# Shaping a nanobody against a Vibrio porin

The surface this nanobody covers on a Vibrio porin is rich in acidic side chains. Aspartates and glutamates crowd around a pair of loops on one side, with a helical aromatic patch nearby. Across the site, strands mix greasy residues with polar ones.

The target sequence, which may be just one domain of the porin: MKKTLLALIIVSYPLYASENLERLSPSYAGGALQGNYYKSESDSEAGIKLQVGNGKIAGTLDYVNVEDEGEHYGATNLGFKFKTSGLFGGAEINLHSDEHFRHYGNIDPEYGFHFGYDFNPNLYVMWERDKADFDNQNNDYSTVSGDVKQDVVKLGGQMPLSNSVYLTGNIGWLQQQIDIDEHHSSVSDRTERRGIADVGIQYINANGFNVGVDVAYNDETSVNFVIGRYF

The starting nanobody: QVQLVESGGGLVQAGGSLRLSCAASGFKRKFILGAWYRQAPGKEREWVAAIWSDGDDTKYADSVKGRFTISRDNAKNTVYLQMNSLKPEDTAVYYCYVLTRFQYWGQGTQVTVSA

In silico complex, binder last:
């Protein structure tokens, strides 16, 4: 409902930007098909993700191919997520990974879950926990095994720069617990803690096509490019 | 390509010393953990010593505590095991182990301690 030119501008702008703001939140539970390319000093990654949902619940299927330390390996993950009245959450499981590939941290956990809250279309808080087990699966006289548990708490958001261009960002705290076992005895364990952050720019047009880039810091600097479509 | 190469093994009399080296190449990231394992004939591979990436946190198996010292040189990407007061029971193939995102094993170096 429009009363004045000023009221029209204010009302019209937030409504269009609000739809794309929801798409940029981790709580987004609608449809998307996106590809990405990630690059850091240590590794690179190419991925594709399909999300199918109705705005309240969604399923996700993703595949990543990682280049790290001269090796190429892939992983496939399945996820479920939900949102209601600002609350959101989900769980993720690894369906398949290359046998010699051990993920720990945030690339391909064996399983994980997340919970969060959208304070408004621009601002959210989120907690994420992931776990990855590793062992020497050759069984050639080796008994080395262990796990990595990772927790991330972050405050994040998105804001319009125009009708089609958005600024995104997160600041967070990461904790990793690494436990290494030998013959059912803990050989070594360690907890590592650090701050993390990212900032990005996203273009989203009226048809839901998107292109974006973000720069992140997590012990090292990385860049991620994304291209896809919301539907 | 990642490679671990052990060196410094050999034959030594009981009470003697050896220094093992594990040179790592092809890594793009810091070690999380460096370690030494050993395997005597007819036995399973056993852990000997470990050192975390920051170089200050070390742990030892009870059978070698006080005699062996693990250390590292981050500039050379090398893990060392100084073995003093060697016993015939220390005779084994010694393996370097490195944990980054992945687990890596060296090919082993023979240590033989004669009575």
């Amino acid at each position: 409902m429009k009363k004045t030119l000023l009221a029209l501008i204010i009302v019209s702008y937030p409504l269009y930007a609000s739809e794309n703001l929801e798409r940029l939140s981790p709580s987004y539970a609608g449809g998307a098909l996106q590809g990405n390319y990630y690059k850091s000093e240590s590794d690179s990654e190419a991925g594709i993700k399909l999300q199918v949902g109705n705005g309240k619940i969604a399923g996700t299927l993703d595949y990543v191919n990682v280049e790290d330390e001269g090796e190429h390996y892939g992983a496939t993950n399945l996820g479920f997520k939900f949102k209601t009245s600002g609350l959101f959450g989900g769980a993720e499981i690894n369906l398949h990974s290359d046998e010699h590939f051990r993920h720990y941290g945030n690339i391909d956990p064996e399983y994980g879950f997340h919970f969060g809250y959208d304070f408004n279309p621009n601002l959210y808080v989120m907690w994420e926990r992931d776990k990855a087990d590793f062992d020497n699966q050759n069984n050639d006289y080796s008994t080395v095994s262990g796990d990595v548990k990772q927790d991330v708490v972050k405050l994040g958001g998105q804001m319009p720069l125009s009708n089609s261009v958005y600024l995104t960002g997160n600041i967070g705290w990461l904790q990793q617990q690494i436990d290494i076992d030998e013959h059912h005895s803990s050989v070594s364990d360690r907890t590592e803690r650090r701050g993390i952050a990212d900032v990005g720019i996203q273009y989203i047009n009226a048809n839901g096509f998107n292109v974006g880039v973000d720069v992140a810091y997590n012990d090292e600097t990385s860049v991620n490019f994304v291209i896809g479509r919301y539907f | 390509q990642v490679q671990l190469v052990e060196s410094g093994g050999g034959l030594v009399q009981a009470g003697g010393s050896l220094r093992l080296s594990c040179a790592a190449s092809g890594f793009k990231r810091k070690f999380i953990l460096g370690a030494w394992y050993r395997q005597a004939p007819g036995k399973e591979r056993e852990w000997v010593a470990a050192i975390w990436s920051d170089g200050d946190d070390t742990k030892y198996a009870d059978s070698v505590k006080g005699r062996f010292t693990i250390s590292r040189d981050n500039a050379k990407n090398t893990v060392y095991l100084q073995m003093n007061s060697l016993k015939p029971e220390d005779t084994a193939v010694y393996y370097c182990y490195v944990l980054t995102r992945f687990q890596y094993w060296g090919q082993g170096t023979q240590v033989t301690v004669s009575a």

Residues are numbered sequentially along each chain, not by an antibody scheme. All structures and effects here are computed, not measured by experiment. Each round changes the parent sequence, meaning the best design so far, and is compared with it.

## CDR3, CDR1 and the acidic loops

Round 1 tries D57G+T100I+F102I, and predicted binding drops. In the parent, the binder's T100 hydrogen bonds to target E69, its F102 rests against target D68, Y73 and F101, and its D57 only grazes target R190. Isoleucine offers neither a hydroxyl nor a flat ring, which may matter, but the variant has no reliable modelled position and no single change can be blamed.

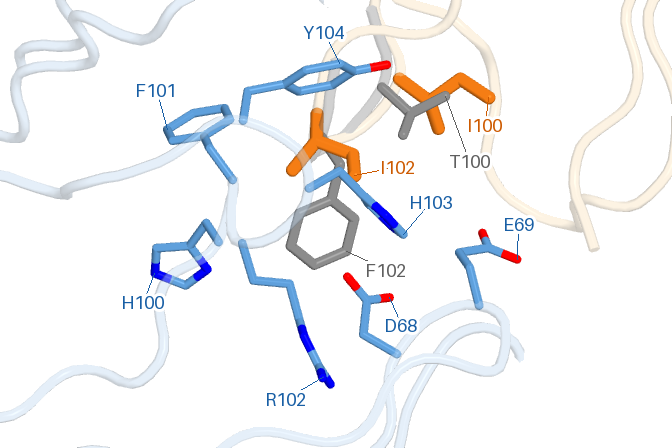
F102I and T100I near target D68, E69, H100 and F101, with old side chains in gray, new ones in orange and target residues in blue. Each close-up shows one of several predicted models, with close polar atoms joined by dashes; the description keeps to bonds found in a majority of the models.

Given R29D+Y97H+R101K, the round 2 variant is expected to fall short of the parent. The binder's R29 and R101 both form salt bridges with target D43 and D68, while its Y97 lies against target V144. Putting an aspartate among those acids is a plausible source of repulsion, though the changes come together and the model cannot place this variant with confidence.

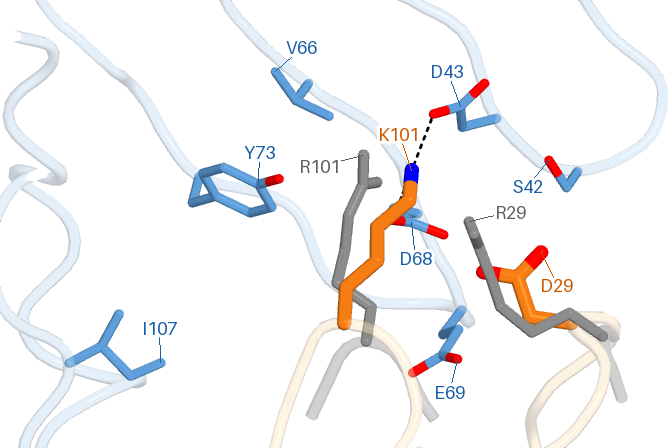
R101K and R29D beside target D43, D68, E69 and Y73.

In round 3, the prediction for K28Y puts it about level with the parent. The CDR1 lysine touches target S42 and pairs with target E67, whereas tyrosine merely brushes target E41. The binder's R29 also loses its bridge to target D43, while its R101 and F102 gain packing on the acidic loop. The E67 salt bridge appears dispensable, perhaps because water competes well for surface charges.

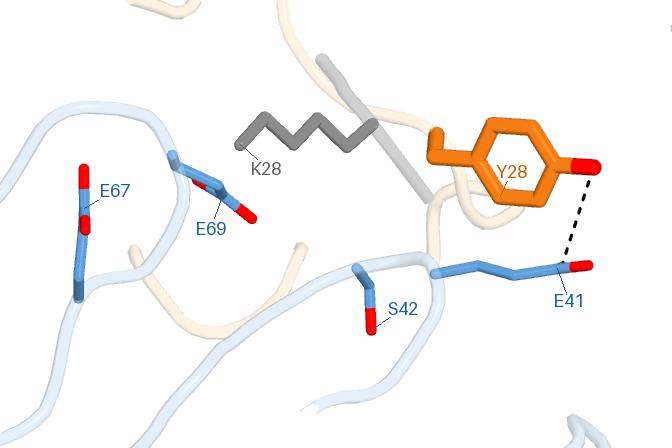
K28Y with target E41, S42, E67 and E69.

With F27H in round 4, modelled binding holds roughly steady. The binder's phenylalanine leans on target E69, and the smaller histidine hardly reaches it. That contact seems to contribute little, so the starting sequence remains the parent.

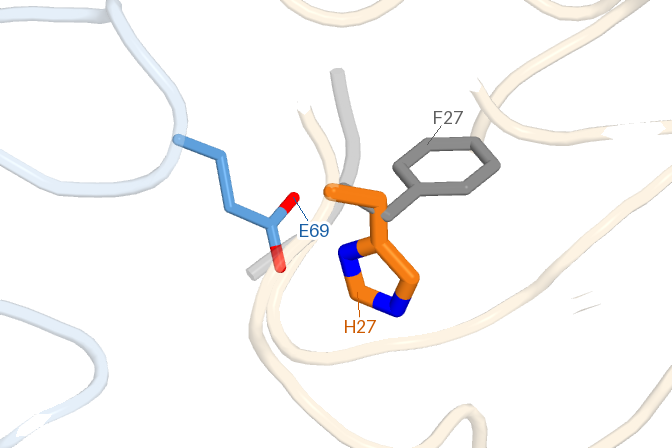
F27H next to target E69.

## CDR1 against the strands

Round 5 brings I32W, which is expected to roughly equal the parent. The binder's isoleucine touches target I178, and tryptophan keeps that contact while reaching target I107 and V148. There is evidently room for a large ring, but the extra greasy contact brings no clear predicted benefit, and the change is left behind.

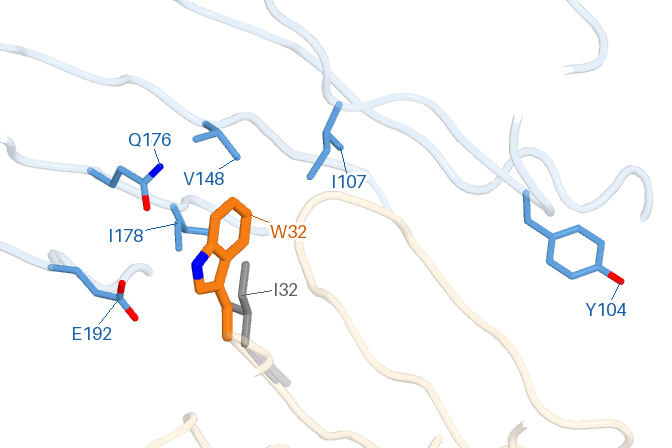
I32W among target I107, V148 and I178.

For L33R in round 6, the predicted binding comes out above the parent's. The binder's leucine only packs against target I180. Arginine preserves that packing and adds a salt bridge to target E182 and a hydrogen bond to target S188. A side chain with a nonpolar body and a polar tip probably suits this spot, where a greasy residue sits beside polar ones. A few contacts elsewhere lapse, including binder R29's bridge to target D43, but L33R is carried forward.

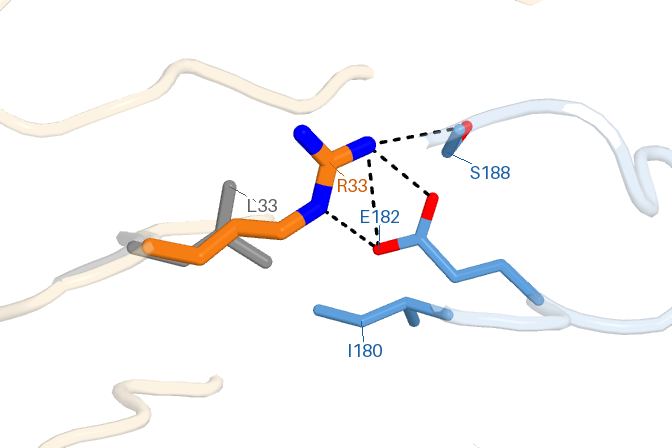
L33R with target I180, E182 and S188.

## CDR3 and the edge of CDR1

Round 7 tries T58G+R101N+Q103L, and binding rises in the model. In CDR3, R101 gives up salt bridges to target D43, D68 and D108 and a hydrogen bond to target Y73, leaving an asparagine that hydrogen bonds to D68. The binder's Q103 contacts target F134 and the backbone of D135, while its replacement leucine settles on target V144, a natural hydrophobic partner. Binder position 58 has no stable contact before or after.

The whole nanobody also shifts. Target E69 trades hydrogen bonds with binder T100 and Y104 for ones with the backbone of binder K28 and R29, and R29 regains its bridge to target D43. The gain may reflect this new seating as much as any one side chain. All three changes join the parent sequence.

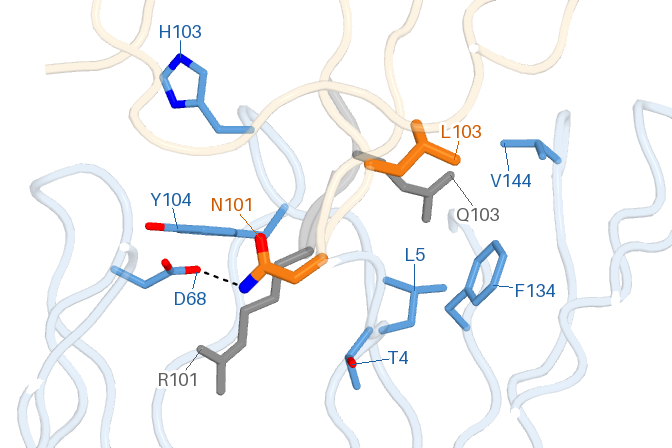
R101N and Q103L near target D68, F134 and V144.

Given G26D, the round 8 variant is expected to surpass the parent. Both glycine and aspartate only skim target E69, and the contacts do not really explain why another acid helps here. The binder's Q1 now packs against and hydrogen bonds to target E71, so the effect may be indirect. G26D is kept.

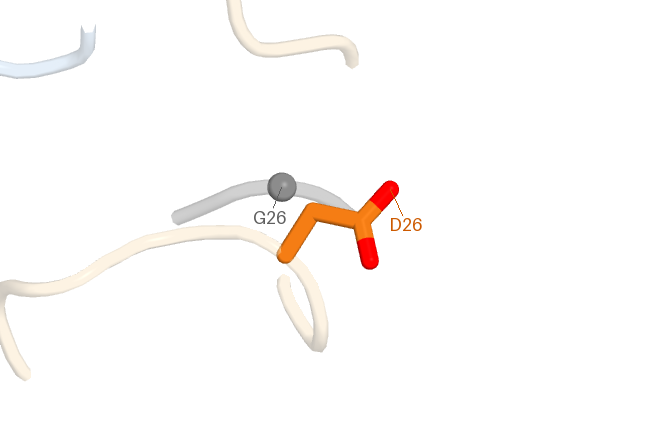
G26D, with no target residue close enough to be drawn.

## The aromatic patch and the E182 strand

In round 9, the prediction for K28N+Y97R+F102T places it far below the parent. The binder's F102 nestles against target Y73, H100 and F101, its Y97 lies on target V144 and hydrogen bonds to E182, and its K28 touches target S42. No dependable complex emerges for the variant. Since position 28 tolerated tyrosine earlier, losing the aromatic rings is the likelier cause, though that is not isolated.

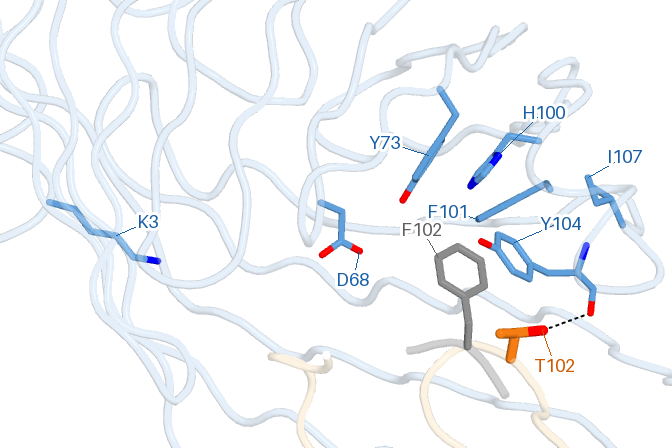
F102T facing target Y73, H100, F101 and Y104.

With R29K+R33S+Y104L in round 10, predicted binding drops sharply. In the parent, binder R29 bridges to target D43 and D68, binder R33 links target I180, E182 and S188, and the binder's Y104 meets the target's own Y104. Lysine keeps the charge but lacks arginine's broad hydrogen-bonding tip, serine is short, and leucine has no ring. Any of these could matter, and the new contacts cannot be modelled reliably.

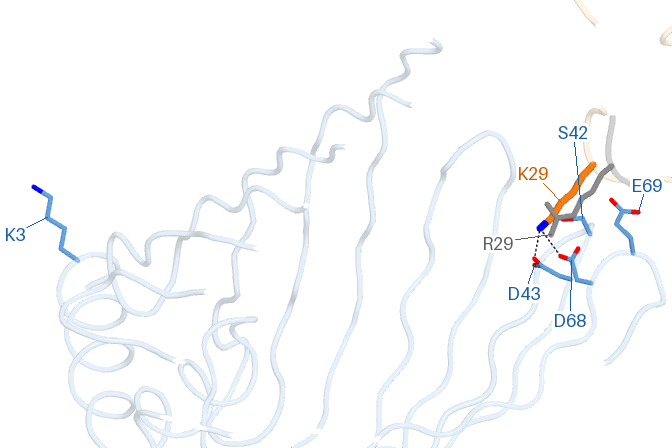
R29K beside target S42, D43, D68 and E69.

Round 11 combines R33Y+T100P+F102W, and the variant is expected to fall far short of the parent. Tyrosine at binder position 33 still packs on target I180 and hydrogen bonds to E182. Tryptophan at 102 leaves the target's Y73, H100 and F101 patch for F134, and binder Y97 loses its hydrogen bond to E182. Position 100 has no lasting contact either way, although proline could distort CDR3.

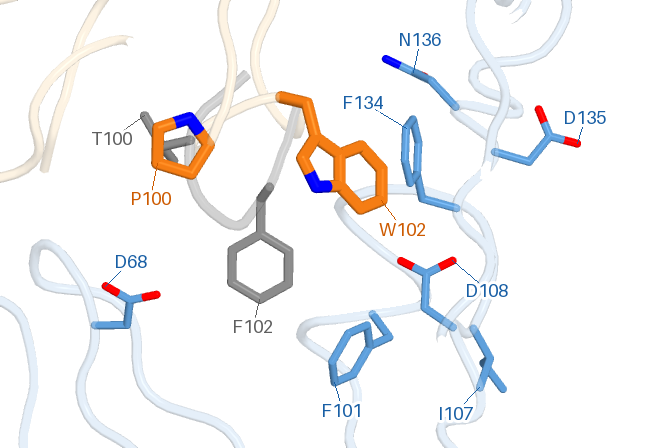
F102W and T100P near target D68, F101 and F134.

Round 12 takes R33Y alone, and the prediction sets it about level with the parent. Tyrosine keeps the packing on target I180 and replaces the salt bridge to target E182 with a hydrogen bond. It loses the link to target S188, but binder W52 picks that up, and binder Y37 also bonds to E182. Reaching E182 with a polar group thus seems to matter more than carrying a charge. The result also points to T100P, F102W or both as the trouble in round 11. The parent keeps R33.

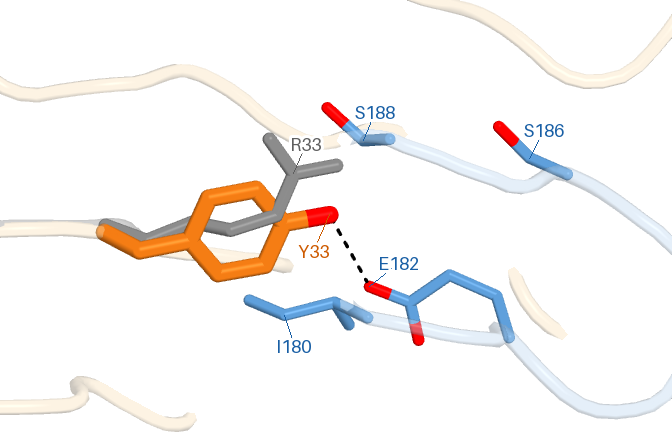
R33Y with target I180, E182, S186 and S188.

## Charged and greasy contacts across the site

Round 13 tries K28R, and modelled binding stays about the same. The binder's arginine retains lysine's contacts with target S42 and E69, and adds a salt bridge to target E67 and a hydrogen bond to the S42 backbone. It also approaches the like-charged target K39, and binder Q1 loses its hydrogen bond to target E71. These effects may cancel, or the side chain may simply matter little, as round 3 suggests. K28 stays.

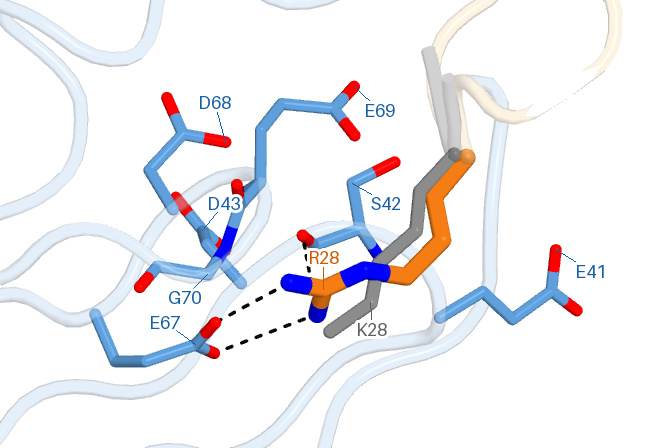
K28R among target S42, E67 and E69.

Given I32T+R33L+L103H, the round 14 variant is expected to bind much more weakly than the parent. Threonine at binder position 32 nearly loses touch with target I178 and R190. Leucine at 33 keeps target I180 but cannot bond to E182 or S188, and binder Y97 lets go of E182 too. Histidine at 103 stays on target N136 but moves from V144 to F134. Undoing round 6 probably accounts for part of the loss, while the other changes' shares are unknown.

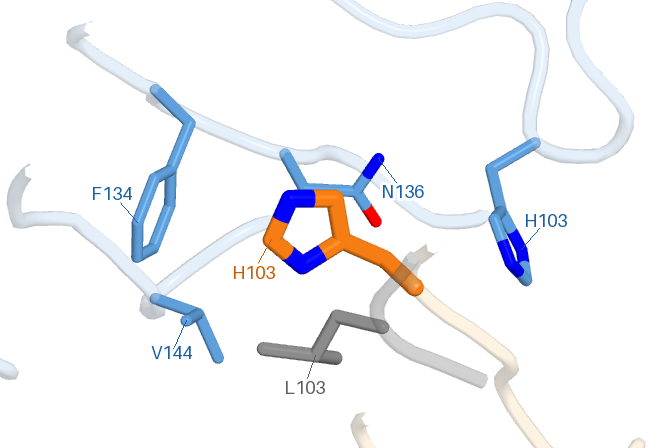
L103H near target F134, N136 and V144.

In round 15, the prediction for R29N puts it below the parent. The binder's arginine touches target S42 and forms salt bridges with target D43 and D68. The shorter, neutral asparagine contacts only target E69, and neighboring binder K28 loses its backbone hydrogen bond there. New contacts, including binder K30 with target D219, do not make up the difference. This single change suggests that arginine's reach and charge are useful in this acidic cluster.

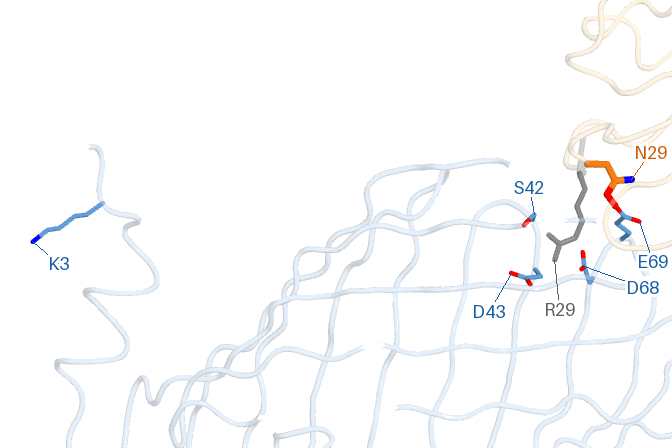
R29N beside target S42, D43, D68 and E69.

With N101R in round 16, predicted binding is essentially unchanged. The binder's asparagine hydrogen bonds to target D68, while the restored arginine bridges to target D43, E45 and D108 and bonds to Y73 and the I107 backbone. The cost of stripping water from those charges may offset the added contacts. The tie also suggests that round 7's gain owes more to Q103L, T58G or both than to R101N. The parent keeps N101.

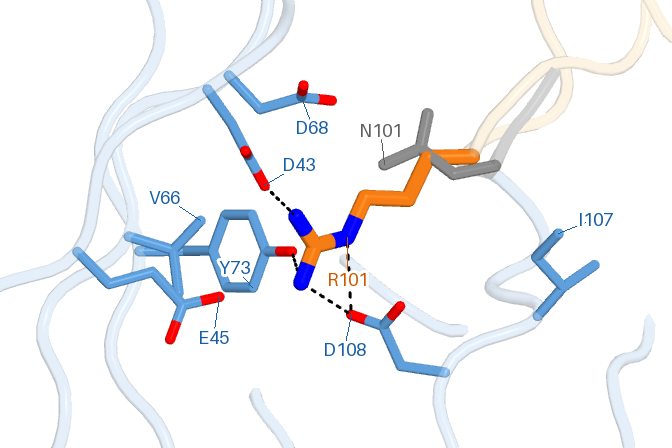
N101R among target D43, E45, D68, Y73 and D108.

## What this surface asks of a binder

The best design carries G26D+L33R+T58G+R101N+Q103L. Its interface is modelled with confidence, and it is predicted to bind far better than the start.

Its sequence: QVQLVESGGGLVQAGGSLRLSCAASDFKRKFIRGAWYRQAPGKEREWVAAIWSDGDDGKYADSVKGRFTISRDNAKNTVYLQMNSLKPEDTAVYYCYVLTNFLYWGQGTQVTVSA

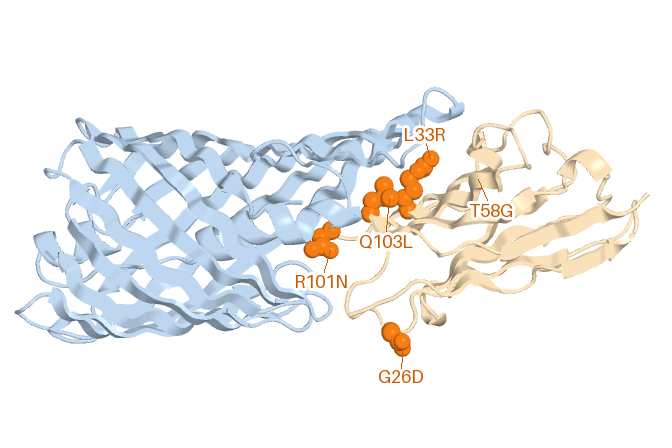
The whole final complex, with the target in pale blue, the binder in pale orange and side chains that differ from the start as orange spheres.

The predictions favor arginine at binder position 29, facing target D43 and D68. At binder position 33, they favor a long side chain that covers target I180 and offers a polar tip to E182, with arginine and tyrosine serving about equally. Aspartate is preferred to glycine at binder position 26, for unclear reasons.

In CDR3, the favored arrangement has F102 on the target's aromatic patch, Y97 across target V144 and E182, and L103 on V144, although none of these is tested alone. The unchanged binder residues W47, W52, D54 and K59 hold the target strand from E182 to R190.

Binder positions 27, 28, 32 and 101 tolerate the single changes tried, and added bulk or salt bridges there bring no clear predicted gain. The things to avoid are a short, neutral side chain at 29, a side chain at 33 that cannot bond to target E182 and, more tentatively, replacing the CDR3 aromatics or putting proline at 100.